Designing a minibinder against a type I restriction-modification specificity protein

The target is a bacterial protein containing a type I restriction-modification DNA specificity domain, and the sequence used may cover only part of it.

Target sequence: MLSLSYGKIKRKNIDTTGGLLPESFNGYNIIEANDIVLRLTDFQNDHKSLRVGLAAERGIVTSVYLTIRNRSTSLAKYLYYYLHSFDIAKGFYGMGAGVRQGLNWDGMKWLKILTSPQTEQQQIANFLDPECSRIDAVIEQTRASIEEYKKLKQAVITQAVTKGIRPNRSMKDSGIERIREIPEDWQISKIKYIAKFQPSCDTSKLTKNSEITYTSMEYIKI

Starting binder, 66 residues: QGLDPTDEMRQIFRRISQQEIAAWKESSDNTPRALARLYAQGYALGEFLGMPREETARVLREAYNS

Co-folded model of the target and the binder:
């Protein structure tokens, strides 16, 4: 099964044995390589997702996606890049008829398309393919580096609070398996002796005129 | 002041170096000046982690040659 995620069509693993796949793929469409897949739904609630993908291979996709195929008068890769650019500019949101819910073929079919001569369409695609591939590689490597920095941050915090920030100091066994050795001049205590339970708030008395800042755990740094 | 780098921290540093230098190699703006900035950042991070400078230099060189 193929799915559109972040402007790319990716293989989704449906590894099943013994014929546990649906007997019919009702709710799915067959796509071919160079088909263009559009997710033209959820406009009201999703302003960040990219909505256009180019199929690299034959596969199936949910019928919720709109699938189109180039005519002989256009190049599929050029059409993909054009629609991708239109999507980046939030052009689908400005088409009106499905802004808060979606856009179907009846709403899509009259979209104006700029067309160059076909030889130039090929030159444009031949230029963009390697350059976009290079940029995508940089994005992926940068994303992976960010994940490693997150791990490093946690490792640094853990070392600082269990071993201190001075190198080569005398250490002793804490008796705690996860922590093991701690600085010799540190003590083991219990949270009861260094903190008190205080921050509860009875929200049943808040009114619509009350002002209070709500903070979710995803915004609290550790 | 400083940290005593663990094997885990060393491996994380190596992976960061590999990934950032690989991104530089693939960038259309892969200038010698951009590489010099990555090396400066790498040496600063290595020092913060408590790695000897020679170890940091070796890791950065291996990342460039990979």
């Amino acid at each position: 099964m193929l799915s559109l995620s972040y402007g790319k069509i990716k293989r989704k693993n449906i590894d099943t044995t013994g014929g546990l796949l649906p007997e019919s793929f009702n709710g799915y469409n067959i796509i071919e390589a160079n088909d263009i897949v559009l997710r033209l739904t959820d406009f009201q609630n999703d302003h960040k997702s990219l909505r256009v993908g180019l199929a690299a291979e034959r596969g199936i996709v949910t019928s919720v996606y709109l699938t189109i195929r180039n005519r002989s008068t256009s190049l599929a890769k050029y059409l993909y890049y054009y629609l991708h650019s239109f999507d980046i500019a939030k052009g689908f949101y400005g088409m009106g008829a499905g802004v808060r819910q979606g856009l179907n073929w009846d709403g899509m079919k009259w979209l104006k398309i700029l067309t160059s001569p076909q030889t130039e369409q090929q030159q444009i695609a031949n230029f963009l393919d390697p350059e976009c591939s290079r940029i995508d590689a940089v994005i992926e490597q940068t994303r992976a580096s960010i994940e490693e920095y997150k791990k490093l941050k946690q490792a640094v915090i853990t070392q600082a609070v269990t071993k201190g920030i001075r190198p080569n100091r005398s250490m002793k066994d804490s008796g705690i398996e996860r922590i093991r050795e701690i600085p010799e001049d540190w003590q083991i205590s219990k949270i009861k002796y260094i903190a008190k339970f205080q921050p509860s708030c009875d929200t049943s008395k808040l009114t619509k005129n009350s002002e209070i800042t709500y903070t979710s755990m995803e915004y609290i740094k550790i | 002041q400083g940290l005593d780098p663990t094997d885990e921290m060393r491996q994380i540093f190596r992976r960061i170096s590999q990934q950032e230098i690989a991104a530089w190699k693939e960038s259309s703006d892969n200038t010698p000046r951009a590489l010099a900035r990555l090396y400066a950042q790498g040496y600063a991070l290595g020092e913060f982690l408590g790695m000897p400078r020679e170890e940091t230099a070796r890791v950065l060189r291996e990342a460039y040659n990979s």

The site combines helical target residues, among them F127, E131, E148, Y149, L152, V156 and Q159, with loop residues at T142 to S145 and G164 to N168. All structures here, and all verdicts on binding, come from computation rather than measurement. Each mutant is compared with the template, the best design up to that point. Substitutions always refer to the binder.

Mutant 1. T6I replaces a polar residue with a hydrophobic one in the binder's opening loop. The starting design has no reliable placement on the target, so T6 has no known contacts. Following T6I, the binder is predicted to bind less tightly. It still cannot be placed, so no contact explains the difference, and the template stays.

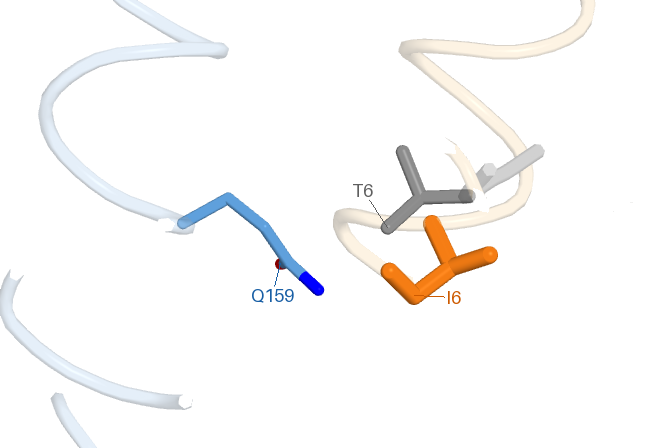
T6I near target Q159, with the old side chain gray, the new one orange and target residues blue. In every panel, a dashed line is a polar contact in that particular model; some don't hold up in repeat predictions, and the text doesn't count them.

Mutant 2. D4Q+R15K+R58E changes the opening loop, helix 1 and helix 3, where the old residues likewise have no assignable contacts. The combination likely favors complex formation and becomes the template. A defined pose emerges: the backbone of Q4 hydrogen-bonds to target Q159, K15 lies against target E148, and E58 makes no lasting contact. Removing the charge at position 4 may help the loop settle, but no substitution can be credited alone.

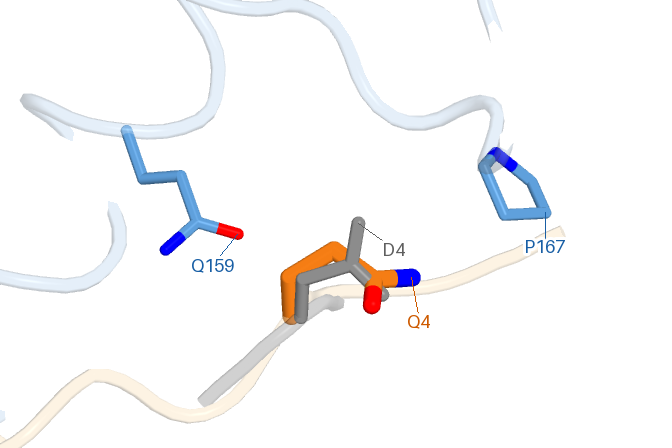
D4Q with target Q159 and P167, the old binder overlaid on the new pose.

Mutant 3. K15P+I16R+F48A alters helices 1 and 2. K15 touches target E148, I16 rests on S145, E148 and Y149, and F48 covers F127, E131 and V156. In the modelling, the set appears to compromise binding severely, and it is dropped. The binder no longer finds a dependable position. Proline interrupts helical hydrogen bonding, arginine puts charge where a hydrophobe sat, and alanine leaves a gap, so any of them could be responsible.

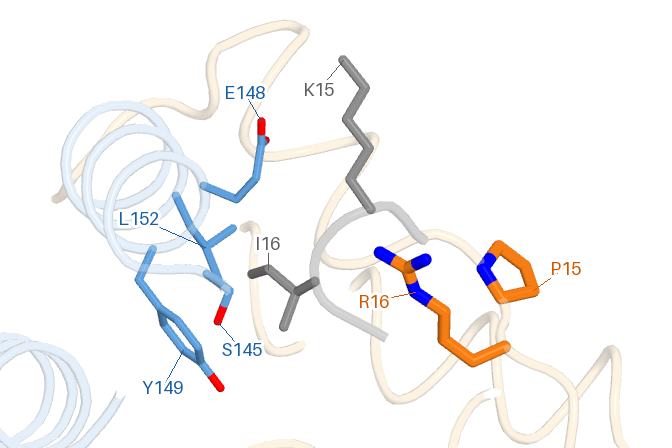
I16R and K15P overlaid on the earlier pose, with target S145, E148, Y149 and L152.

Mutant 4. In K15L+A23P+L49M, the residues replaced are K15, against target E148, A23, which grazes A144 from helix 1, and L49, which meets L152 from helix 2. This binder is expected to bind far less tightly, so the template stands. Its placement is uncertain. Loss of the positive charge beside E148 and a proline in the helix are both plausible causes, and methionine may fit L152 differently.

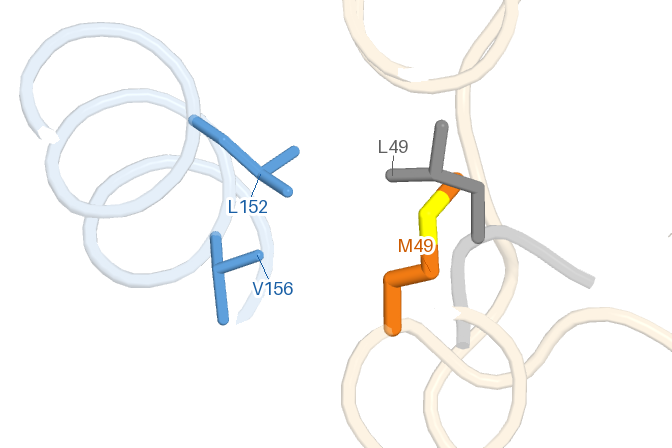
L49M with target L152 and V156.

Mutant 5. K15R+Y39L+F48L restores the original arginine and replaces two aromatics in helix 2. K15 touches target E148, Y39 has no consistent partner, and F48 lies on F127, E131 and V156. Together these likely favor complex formation strongly, and all three enter the template. R15 forms a salt bridge with E148, despite the like charge of target K151 nearby. L48 keeps the partners of phenylalanine, while L39 stays off the target. Elsewhere, binder E20 gains target Y149, as binder M9 loses V156 and I16 loses S145. The salt bridge and a small reseating of the helices may explain the gain, though their shares cannot be separated.

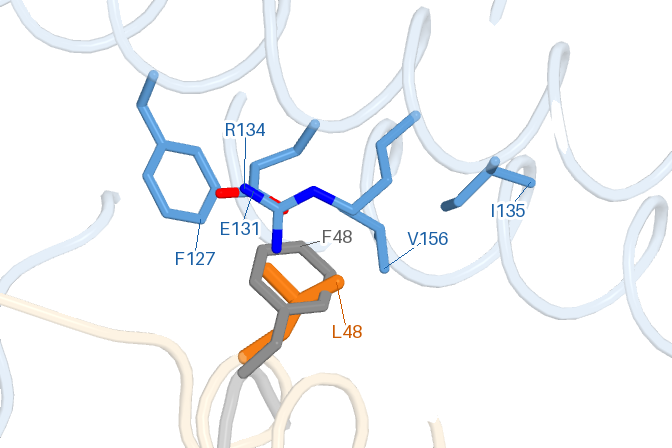
F48L with target F127, E131, R134, I135 and V156.

Mutant 6. M9L exchanges one hydrophobe for another in helix 1, where M9 nestles against target A155 and Q159. By the calculations, it appears to compromise binding badly and is not kept. L9 only brushes L152, A155 and Q159, and binder I12 loses its contact with target E148. Methionine's long, unbranched chain probably fits this surface in a way that the shorter, branched leucine cannot.

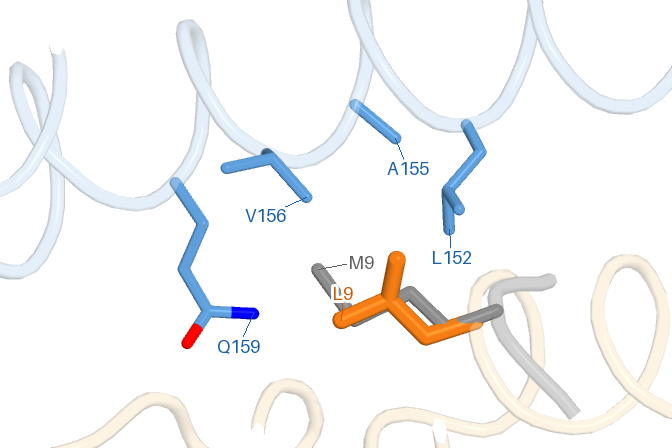
M9L with target L152, A155, V156 and Q159.

Mutant 7. Q4Y+M9S+Q41V spans the loop and the first two helices. Q4 hydrogen-bonds through its backbone to target Q159 and leans on P167, M9 meets A155 and Q159, and Q41 touches V138. The mutant is predicted to bind far less tightly and is set aside. No trustworthy complex results. Serine gives up most of methionine's reach, a reasonable suspect after M9L, but the other two substitutions may contribute.

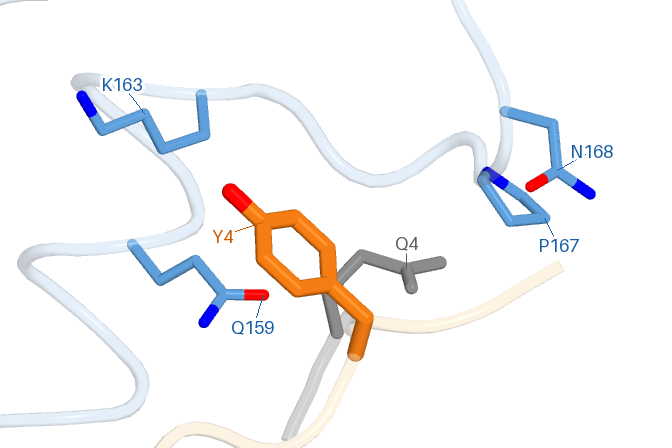
Q4Y overlaid on the earlier pose, with target Q159, K163, P167 and N168.

Mutant 8. Q4G+P32A+L39A shrinks three side chains. Q4 contacts target Q159 and P167, whereas P32 and L39 in helix 2 have no steady partner on the target. The trio likely disfavors complex formation by a wide margin, leaving the template unchanged. The pose becomes unreliable. Glycine may loosen the loop, and the alanines may weaken the binder's own fold.

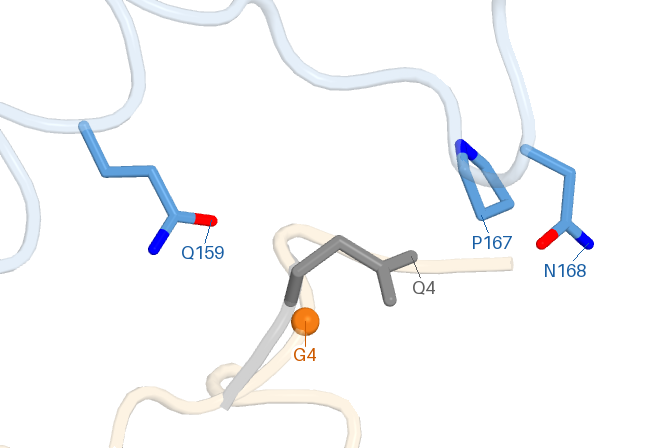
Q4G overlaid on the earlier pose, with target Q159, P167 and N168.

Mutant 9. M9R puts a long, charged side chain where methionine contacts target A155 and Q159. It appears to compromise predicted binding severely and is discarded. This substitution alone is enough to leave the binder without a clear pose. Length is probably insufficient here, since this largely nonpolar patch offers little to compensate a charge.

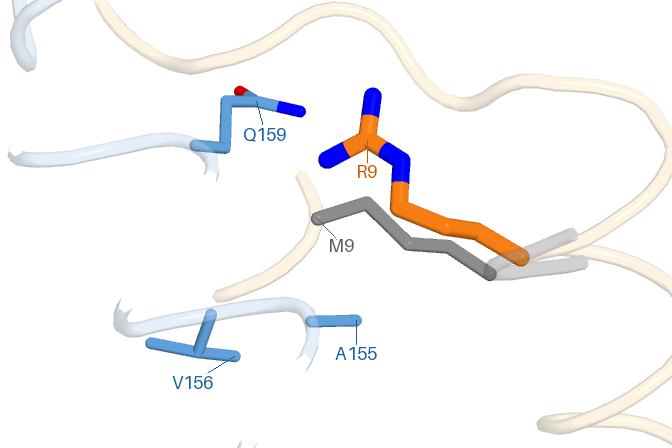
M9R overlaid on the earlier pose, with target A155, V156 and Q159.

Mutant 10. G2R+L3P+N30F changes loop residues only. G2 makes a backbone-to-backbone hydrogen bond with target I165, L3 sits on F127, V156 and Q159, and N30 has no persistent contact. The binder is now expected to bind much less tightly, and the template stays. Its position cannot be assigned with confidence. Arginine and proline both restrict backbone shapes that the opening loop may need, and proline also removes leucine's hydrophobic reach.

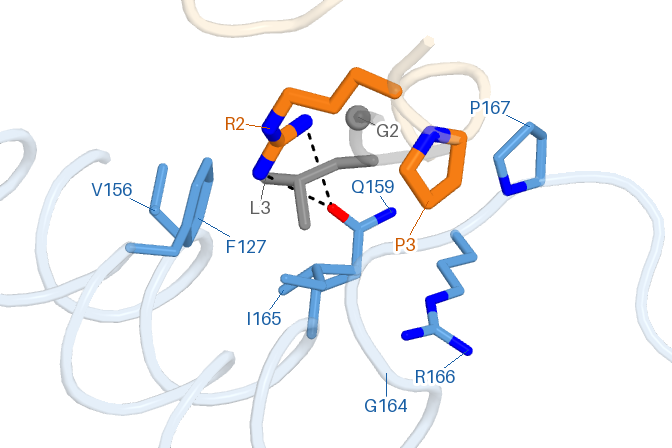
L3P and G2R with target F127, V156, Q159 and G164 to P167.

Mutant 11. P5A replaces an opening-loop proline that makes no regular contact with the target. It likely favors complex formation and is carried into the template. A5 has no regular partner either, so the contacts do not explain the gain. Possibly a freer backbone lets the neighboring residues settle more comfortably.

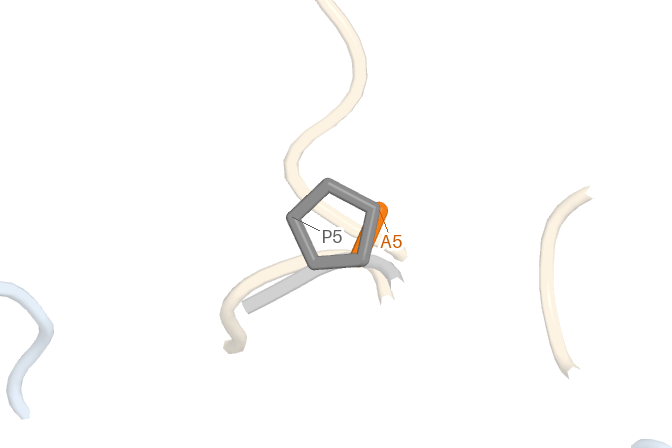
P5A, with no target residue close enough to be drawn.

Mutant 12. L3E+Q4L+Q19M changes the loop and helix 1. L3 covers target F127, V156 and Q159, the Q4 backbone bonds to Q159, and Q19 touches S145. In the prediction, the set appears to compromise binding heavily and is dropped. No convincing pose remains. A carboxylate against phenylalanine and valine is the most obvious mismatch, although it is not tested alone.

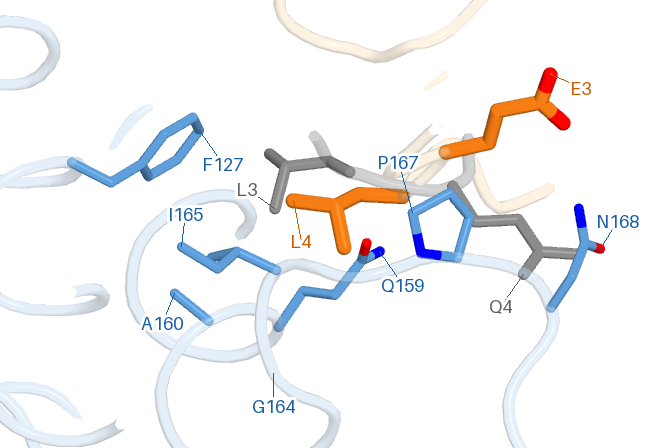
L3E and Q4L overlaid on the earlier pose, with target residues including F127, Q159, I165 and P167.

Mutant 13. L3P+Q19R+E20R acts on both ends of the interface. L3 lies on target F127, V156 and Q159, and Q19 on S145. E20, in helix 1, hydrogen-bonds to T142 and S145 and rests against Y149. The mutant is predicted to bind far less tightly, so the template holds. The complex is again poorly defined. Besides the loss of leucine, arginine at position 20 cannot accept hydrogen bonds from the target's hydroxyls as glutamate can, which may add to the cost.

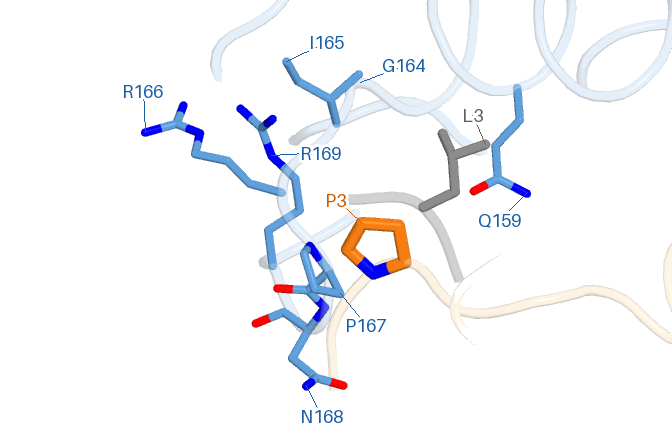
L3P overlaid on the earlier pose, with target Q159 and G164 to R169.

Mutant 14. In G2S+Q19K+L45M, the residues replaced are G2, backbone-bonded to target I165, Q19, beside S145, and L45, which meets Y149 and L152 from helix 2. The combination likely disfavors complex formation strongly and is not adopted. S2 keeps the backbone bond, and K19 spreads across A144, S145 and E148, but M45 retains only L152. Losing Y149 may matter, or serine may strain the loop. A wider footprint at one position does not ensure a better design.

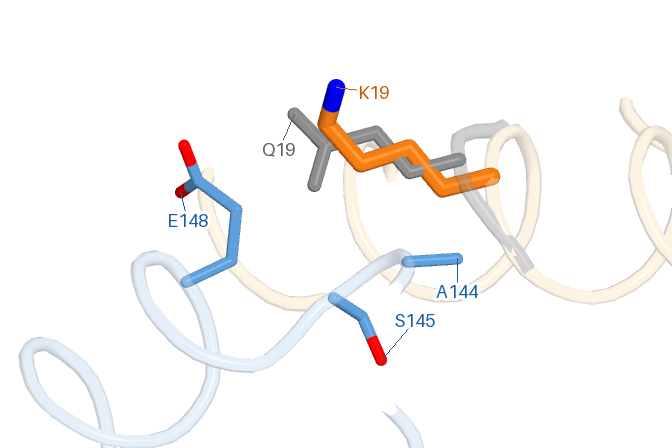
Q19K with target A144, S145 and E148.

Mutant 15. Q4F places an aromatic ring on the loop residue whose backbone bonds to target Q159. It appears to compromise computed binding greatly, and glutamine stays. F4 preserves that hydrogen bond, so the contacts leave the drop unexplained. The side chain evidently matters too, and a neutral, polar one may suit this spot best.

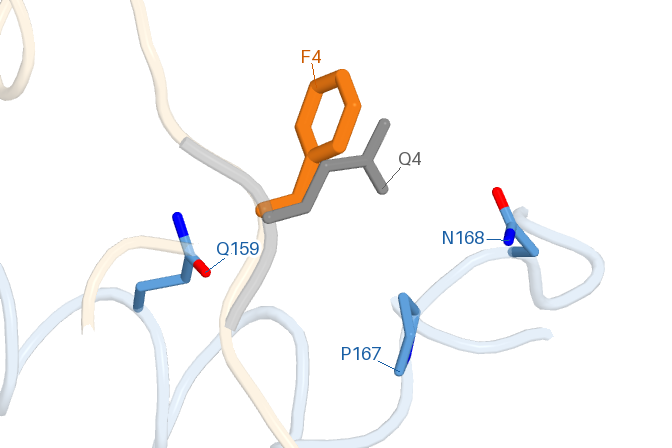
Q4F with target Q159, P167 and N168.

Mutant 16. Q1M+M9V+I16Y alters the first residue and helix 1. Q1 touches target I165, M9 meets A155 and Q159, and I16 fits against E148, Y149 and L152. Following these substitutions, the binder is expected to bind far less tightly, and none is kept. It has no secure placement. Valine is probably too short at position 9, and tyrosine may crowd position 16.

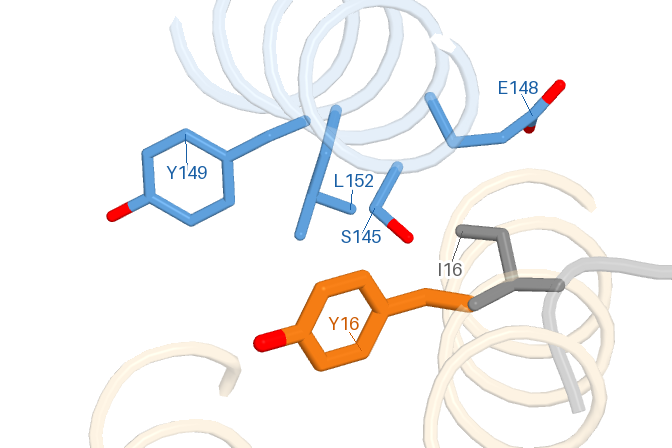
I16Y with target S145, E148, Y149 and L152.

Mutant 17. I12N+E20P+L45K changes helices 1 and 2. I12 contacts target E148, K151 and L152, E20 engages T142, S145 and Y149, and L45 lies on Y149 and L152. The set likely disfavors complex formation severely and is dropped. The binder cannot be reliably positioned. Two hydrophobes around L152 become polar or charged, and proline removes glutamate's hydrogen bonds, so several causes are plausible.

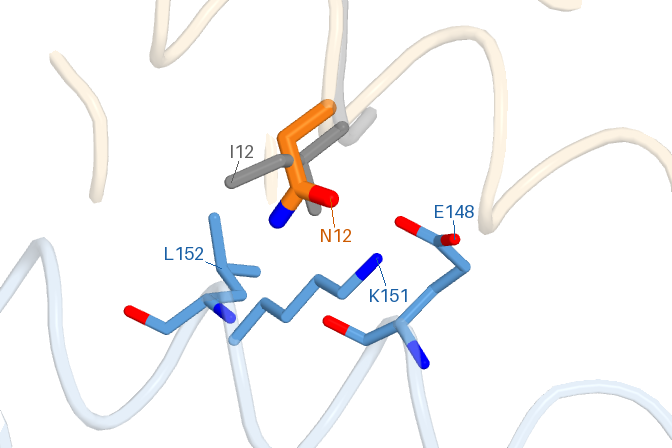
I12N overlaid on the earlier pose, with target E148, K151 and L152.

The best design is mutant 11, which differs from the start by D4Q+P5A+Y39L+F48L+R58E. It has a confidently modelled interface and is predicted to bind far better than the starting binder.

Final sequence: QGLQATDEMRQIFRRISQQEIAAWKESSDNTPRALARLLAQGYALGELLGMPREETAEVLREAYNS

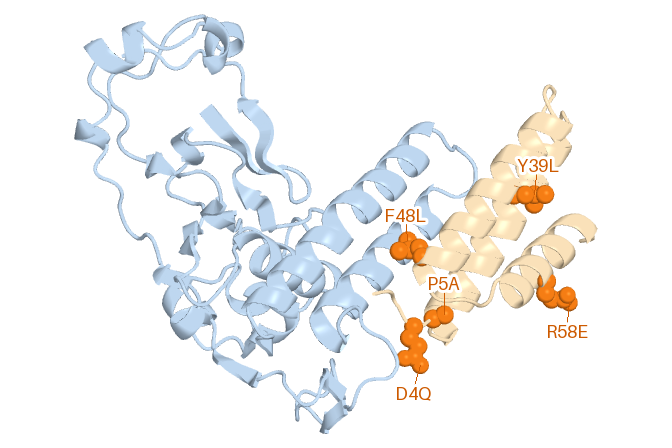
The final complex, with the target pale blue, the binder pale orange and side chains that differ from the start as orange spheres.

For this target, the predictions favor a hydrophobic center with polar contacts at either end. Binder I12, I16, L45 and L49 surround target L152, binder L3 and L48 cover F127, and M9 lies on A155 and Q159. At one end, the backbones of binder G2 and Q4 bond to target I165 and Q159. Toward the other, binder R15 pairs with E148, and E20 bonds to T142 and S145.

The clearest preferences come from single substitutions: methionine over leucine or arginine at position 9, glutamine over phenylalanine at 4, and alanine over proline at 5. Combined substitutions suggest, less firmly, keeping aliphatic side chains in the center, glycine at 2, arginine at 15 and glutamate at 20. The predictions argue against charges on the hydrophobic face, shrinking its side chains to alanine or serine, and prolines within helix 1 or at position 3.